Biochemist: The target is a Bet v I/major latex protein domain-containing protein from the Asteraceae, and the binder is a nanobody.

Target sequence: MALSGKLIGYAEISKKGDVFHDLFRHNPHEIVAIAPNKIIEAVNEENHMAVFKVIGGDLVEELYKSFTIILHVEQKGDGQVATWTFEFEKPNVSVPYPTSMMDYLCDLVKDLDAHGSTN

Starting nanobody: EVQLVESGGGVVQPGGSLRLSCAASGSTISGNSLAWYRQAPGKQRELVALIFPRNPIVSADSVKGRFTISRVNAKDTVYLQMNSLRPEDTALYYCYMRKYLGYYSVIYWGQGTLVTVSS

Predicted complex (target, then binder):
């Protein structure tokens, strides 16, 4: 059984602002809170998709053999949906799925929705 | 100089509870990761629980539901509440902080506090 794992989380957004760029302009350090050492492997500005490979910090030094975070923001009906995808490899079966980190990132999106897109 | 000082270890009967504390000096804990590790006689040091700067938590399966890590940034203190203690929880418990410095991080360890669970 492979130790590779995938976790997908969704956050619905009721406002029509540019949430994708608000994550990087207004709160650039919030993703840093769980993945401070990462590189951007890909950015698709028109499709609002970004791929971050974690290269250091607790996620890959203490917890996982590899960890990638994917953000995709897309239109859905009258609003938007942010999708966070984690792709990771566990060093052994006892390492849990990163659900608390997913909850954190989904809550981050909901906080941005509640405060609007200014600046 | 950054220092981590643990307290709260002791001898306790199976089923009992202990609360460990770790006070940081020379640095704030805000923005950093905190953790508790333990090392039992004849075993390798293992992660017990880790709390990220924005409070996502990862805990070892062996302690899930029994141990709770928490932090109070205003006091620069991290805690481990240990409930339903078992003899296999006997170990030297270490406080850990990872301080992020851009592309690098520095890990600080406390001196350890001993927890003995015996009938």
């Amino acid at each position: 059984m492979a130790l590779s794992g995938k976790l997908i989380g969704y956050a619905e957004i009721s406002k029509k602002g540019d949430v994708f760029h608000d994550l990087f302009r207004h709160n650039p350090h919030e993703i840093v809170a769980i993945a401070p050492n990462k590189i951007i492997e890909a950015v698709n500005e028109e499709n609002h998709m970004a791929v971050f490979k974690v290269i250091g910090g607790d996620l890959v030094e203490e917890l996982y053999k590899s960890f990638t975070i994917i953000l995709h923001v897309e239109q859905k009906g009258d609003g938007q949906v942010a999708t966070w995808t984690f792709e990771f490899e566990k060093p052994n079966v006892s390492v849990p799925y990163p659900t608390s980190m997913m909850d954190y990132l989904c809550d981050l999106v909901k906080d941005l929705d509640a405060h609007g897109s200014t600046n | 100089e950054v220092q981590l000082v643990e307290s709260g270890g002791g001898v306790v009967q199976p089923g009992g509870s202990l609360r460990l504390s770790c006070a940081a000096s020379g640095s704030t804990i805000s923005g950093n990761s905190l953790a508790w590790y333990r090392q039992a006689p004849g075993k390798q040091r293992e992660l017990v629980a880790l709390i990220f700067p924005r409070n996502p938590i990862v805990s070892a399966d062996s302690v899930k539901g029994r141990f709770t890590i928490s932090r109070v940034n205003a006091k620069d203190t991290v805690y481990l509440q240990m409930n339903s203690l078992r003899p296999e929880d006997t170990a030297l418990y270490y406080c850990y902080m990872r301080k992020y410095l851009g592309y690098y991080s520095v890990i600080y360890w406390g001196q350890g506090t001993l927890v003995t669970v015996s009938s």

Where is the site?

Structural biologist: It spans helices and loops, including the target's acidic D58, E61 and E62 and hydrophobic L59, L63, M101 and Y104. Numbering is sequential along each chain, not by an antibody scheme. Every structure here is modelled, and every binding verdict is a prediction rather than a measurement.

Biochemist: The binder's P56, in CDR2, rests against target S100, M101 and Y104. Would P56K tighten or loosen the grip?

Structural biologist: Loosen it, by prediction. No reliable pose emerges; a long, charged side chain probably suits this largely nonpolar patch poorly.

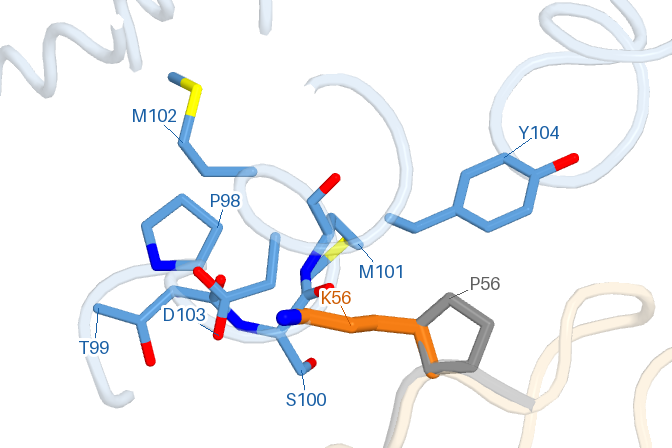
P56K overlaid on the earlier pose near target S100, M101 and Y104, with the old side chain gray, the new orange and the target blue. Here and below, any dashes link polar atoms that lie close in one sampled model; the text follows the consensus of the predictions, so the two can differ.

Biochemist: The binder's G102, in CDR3, grazes target N37. Is G102L together with P56F a downgrade from the current lead?

Structural biologist: Yes, a predicted downgrade, with no dependable placement. Phenylalanine may crowd proline's spot, but either mutation could be responsible.

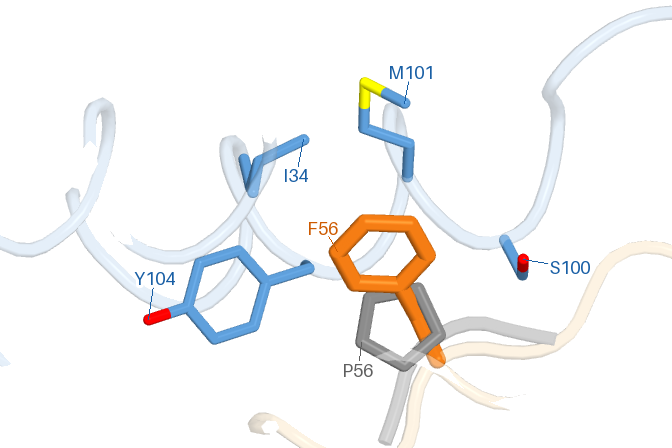
P56F beside target I34, S100, M101 and Y104.

Biochemist: In CDR3, Y96 hydrogen-bonds to target D58 and touches E62, while binder V106 makes no steady contact. Does Y96R with V106E favour binding or disfavour it?

Structural biologist: Favours it in the model, and both carry forward. R96 forms a salt bridge with target D58, although binder Y100 loses its hydrogen bond there. Charge pairing plausibly helps, but neither mutation is tested alone.

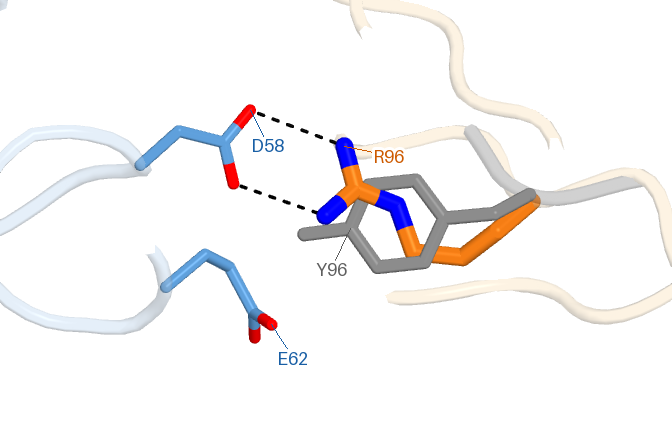
Y96R beside target D58 and E62.

Biochemist: CDR2's F52 nestles against target I34, D58, L59, L63 and M101. Does F52N damage binding?

Structural biologist: It does; predicted binding suffers badly, and the pose becomes uncertain. Small, polar asparagine presumably cannot cover that hydrophobic surface.

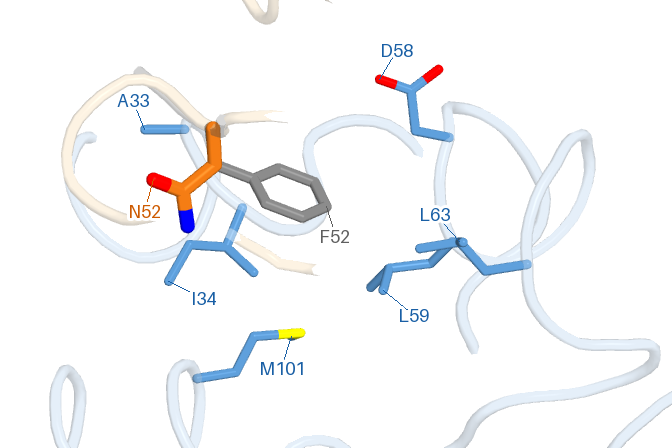
F52N among target I34, D58, L59, L63 and M101.

Biochemist: CDR3's Y100 leans on target P36. Could Y100F with F52V boost affinity?

Structural biologist: No, the pair is expected to reduce it. There is no trustworthy pose to inspect. Valine may be too short, though removing the tyrosine hydroxyl could also matter.

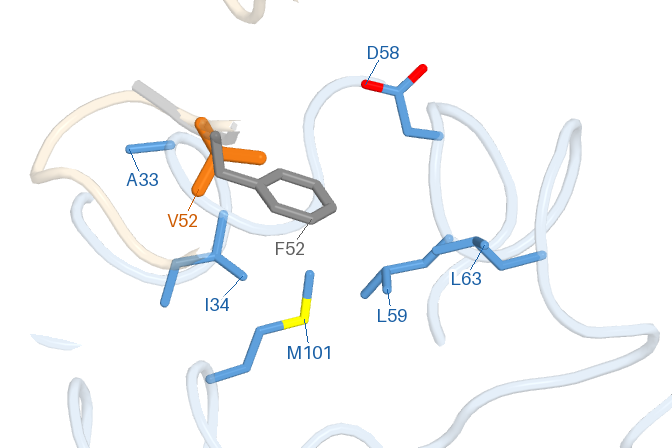
F52V among target I34, L59, L63 and M101.

Biochemist: Binder P56 now touches target I34, M101 and Y104, and binder R96 pairs with target D58. Rate P56V with R96Y: helps, hurts, or neutral?

Structural biologist: About neutral, as computed, so neither is kept. V56 holds proline's contacts and adds target S100. Binder Y96 and Y100 regain hydrogen bonds to target D58, while binder F52 loses target M101. Compact valine seems tolerated, though opposing effects could cancel.

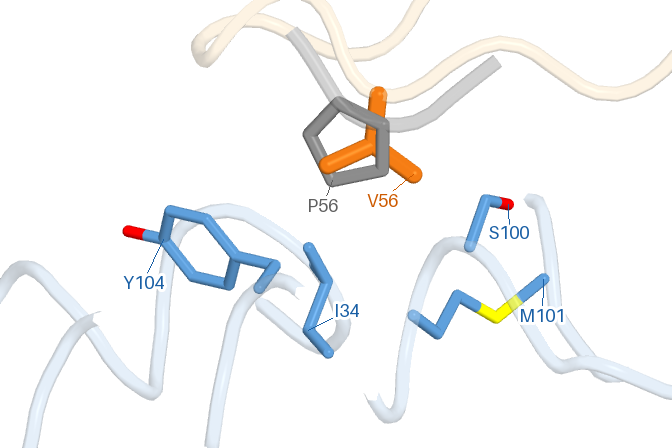
P56V beside target I34, S100, M101 and Y104.

Biochemist: CDR2's V58 touches target L63, P96 and M101; CDR3's L101 has no lasting contact. Would V58F with L101E tighten or loosen the grip?

Structural biologist: Tighten it, the prediction says, and this becomes the current lead. F58 meets target L63, Y64, P98 and M101, while binder E101 stays unengaged. The ring probably fills this hydrophobic patch better, although its contribution is not isolated.

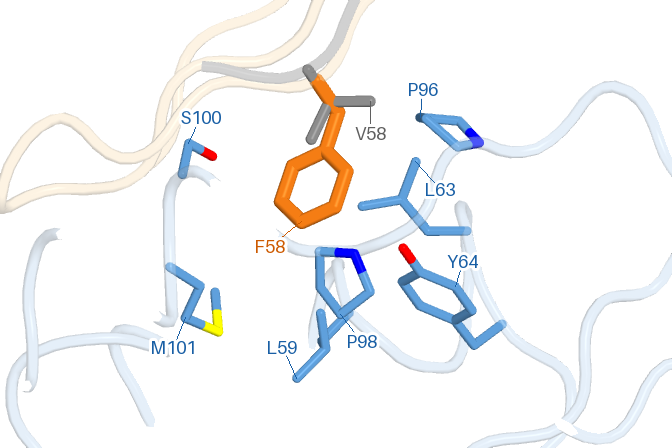
V58F among target L63, Y64, P98 and M101.

Biochemist: In CDR2, P53 brushes target A33, and S59 brushes target P96. Should P53L with S59D count as a downgrade?

Structural biologist: Yes, a large predicted one. L53 reaches target E30, A33 and Y104, but binder D59 holds nothing steadily. Binder F52 loses target L63 and M101, and binder P56 loses target S100. The mutations may distort the loop, trading established packing for new contacts.

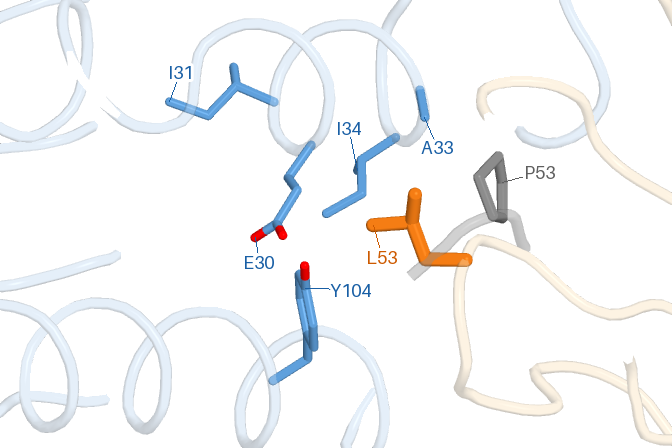
P53L beside target E30, A33 and Y104.

Biochemist: CDR1's G31 has no regular partner, and P56 lies against target S100, M101 and Y104. Does G31F with P56H favour binding or disfavour it?

Structural biologist: Disfavours it, by prediction. H56 keeps those contacts and adds a hydrogen bond to target S100, while binder F31 finds no stable partner. The contacts do not explain the decline.

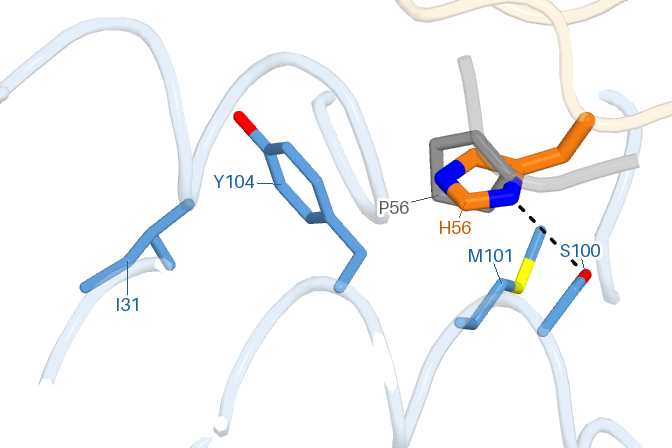
P56H beside target S100, M101 and Y104.

Biochemist: CDR2's L50 touches target D58, and binder F52 covers target D58, L59, L63 and M101. Assess whether L50Y with F52V damages binding.

Structural biologist: It does; modelled binding suffers severely, with no convincing pose. Tyrosine may crowd one position while valine underfills the other.

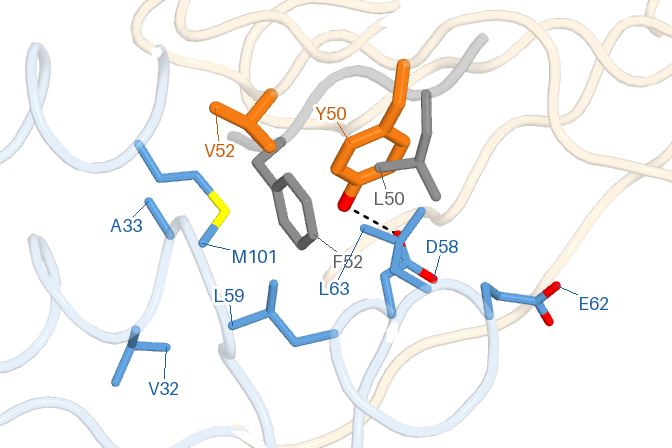
L50Y and F52V near target D58, L59, E62 and L63.

Biochemist: CDR3's R98 lies against target G57 and forms salt bridges with target D58 and E61. Could R98Y boost affinity?

Structural biologist: Yes, it is predicted to, and it joins the current lead. Y98 contacts all three residues, hydrogen-bonding to target E61 and the G57 backbone. A ring with a polar tip apparently fits here better than a flexible positive charge.

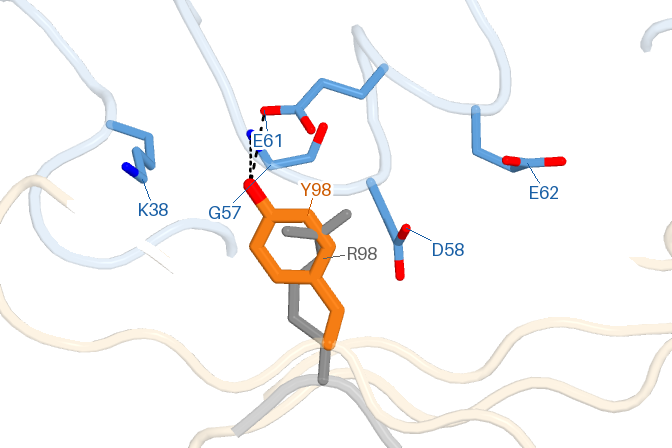
R98Y beside target G57, D58 and E61.

Biochemist: Binder F58 now touches target L59, L63, Y64 and P98, while binder E101 remains unengaged. Does F58Q with E101Y help, hurt, or neither?

Structural biologist: It hurts greatly in the prediction, leaving the pose unresolved. Lost aromatic packing is the likelier cause, though this trial cannot separate the two.

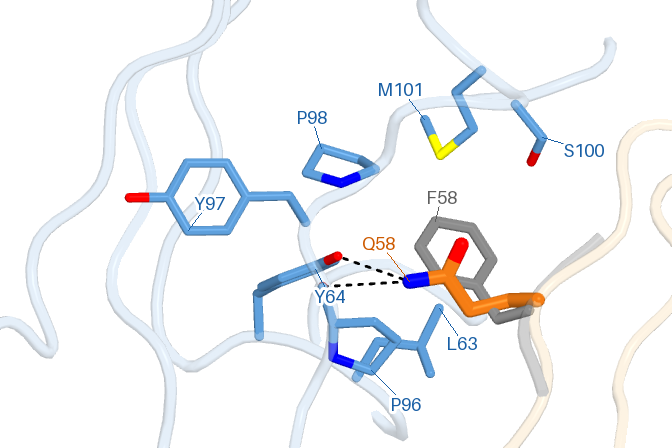
F58Q among target L63, Y64 and P98.

Biochemist: Binder Y100 now contacts target A35, P36, K38 and G57 and hydrogen-bonds to the D58 backbone. Would Y100L with F52N tighten or loosen the grip?

Structural biologist: Loosen it sharply, as modelled, with no credible placement. F52N was already harmful alone, so leucine's share is unclear.

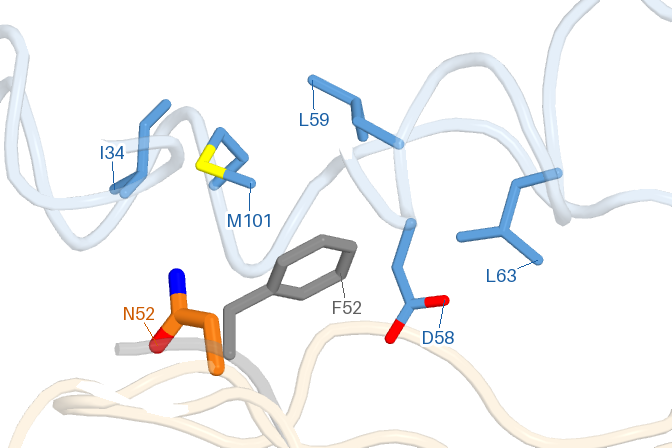
F52N overlaid on the earlier pose near target L59, L63 and M101.

Biochemist: Binder L50 sits against target D58 and E62, and CDR3's S105 skims target K38. Is L50I with S105T a downgrade?

Structural biologist: Yes, a steep predicted downgrade, without a settled pose. Both mutations add branching near the backbone, which might disturb a close fit.

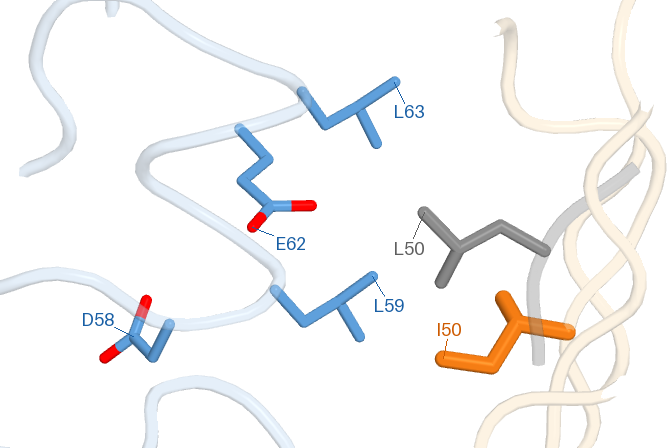
L50I beside target D58, L59, E62 and L63.

Biochemist: Binder F52 still covers target D58, L59, L63 and M101, and the binder's own Y104, in CDR3, grazes target K38. Does F52L with Y104E favour binding or disfavour it?

Structural biologist: Favours it, by prediction, and both are kept. L52 only brushes target I34, D58, L59 and M101, binder E104 still grazes target K38, and binder F58 regains target M101. Leucine may preserve enough hydrophobic bulk while letting neighbours settle, but the contacts give no clear explanation or division of credit.

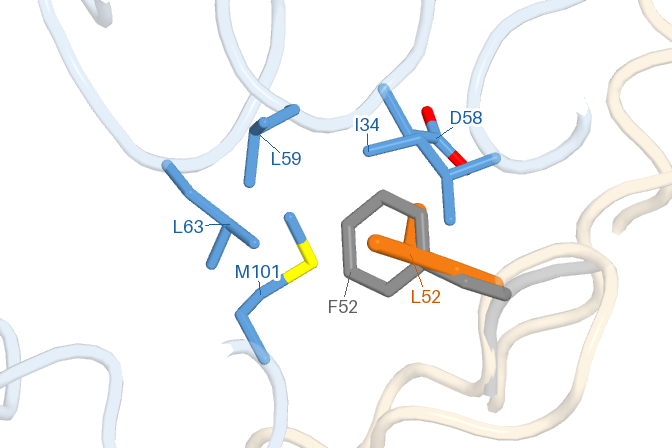
F52L among target I34, D58, L59 and M101.

Biochemist: Binder P56 touches target S100, M101 and Y104; binder Y100 touches target A35, P36, K38 and G57. Could P56Q with Y100W boost affinity?

Structural biologist: No, expected affinity falls substantially. Q56 loses target Y104, and W100 shifts onto target P36, N37 and K38. Binder Y98 and Y103 lose backbone hydrogen bonds with target G57 and K38, respectively. The larger ring may displace CDR3, with glutamine possibly adding to the loss.

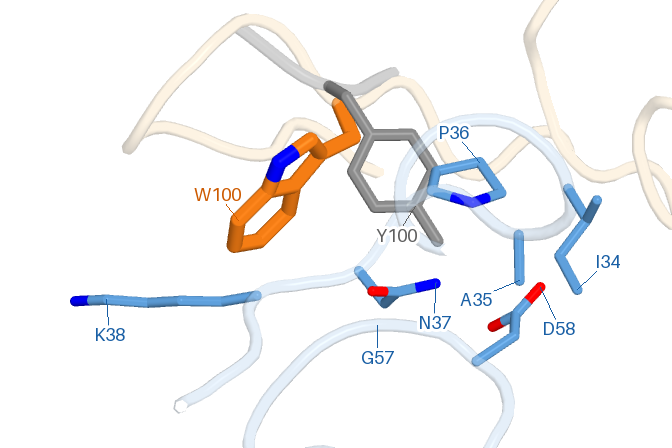
Y100W beside target P36, N37 and K38.

Biochemist: Binder L50 now meets target D58, E62 and L63, and binder S105 still skims target K38. How do you rate L50N with S105W?

Structural biologist: It hurts predicted binding heavily, and no clear pose appears. Asparagine may sacrifice leucine's packing, or tryptophan may not fit.

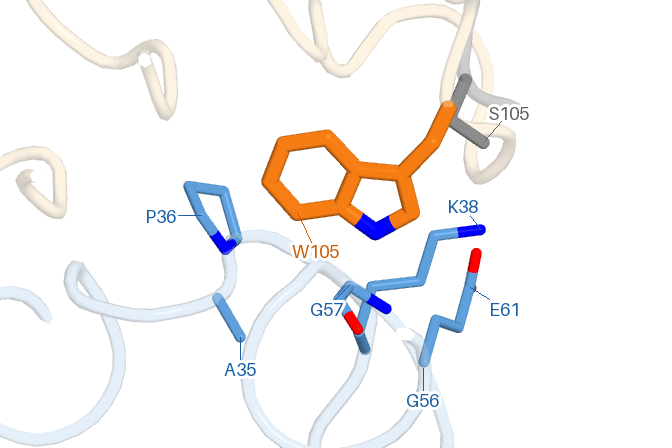
S105W overlaid on the earlier pose near target K38, G57 and E61.

Biochemist: At that same leucine, would L50W alone tighten or loosen the grip?

Structural biologist: Loosen it greatly, according to the model, which cannot place the binder reliably. The space probably suits leucine's shape too closely to accept tryptophan.

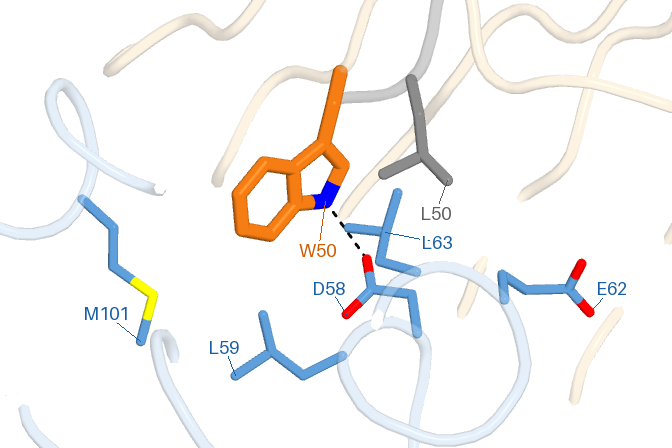
L50W beside target D58, E62 and L63.

Biochemist: Which design comes out best overall?

Structural biologist: The one carrying F52L, V58F, Y96R, R98Y, L101E, Y104E and V106E. It is predicted to bind far better than the start, with a confidently modelled interface.

Final nanobody: EVQLVESGGGVVQPGGSLRLSCAASGSTISGNSLAWYRQAPGKQRELVALILPRNPIFSADSVKGRFTISRVNAKDTVYLQMNSLRPEDTALYYCRMYKYEGYESEIYWGQGTLVTVSS

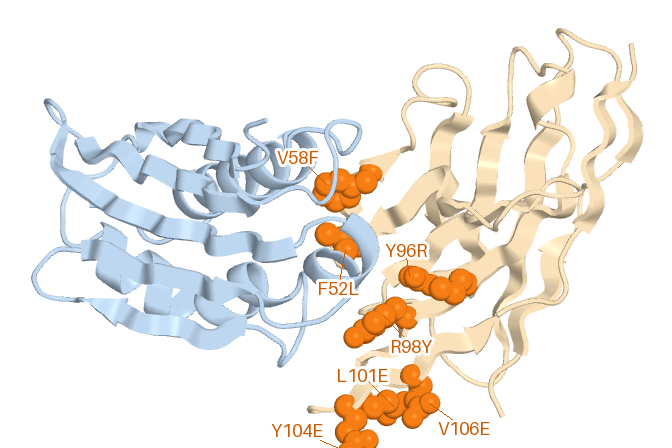
The final complex, with the target pale blue, the binder pale orange and the mutated side chains as orange spheres.

Biochemist: What does this target want from a binder?

Structural biologist: The predictions favour well-fitted hydrophobic side chains in CDR2: leucine at 50, leucine or phenylalanine at 52, compact proline or perhaps valine at 56, and phenylalanine at 58 against target L63, Y64 and P98.

The acidic patch takes polar partners: binder R96 for target D58, binder Y98 for target E61, and framework Y37 for target E62. Only R98Y shows its benefit in isolation. Around these, binder R54 pairs with target E30, while binder Y100, G102 and Y103 hold the target loop from A35 to K38.

The predictions argue against replacing binder L50, putting asparagine or valine at 52, placing bulky or polar residues at 56, or making 58 polar, though much of that evidence comes from paired mutations.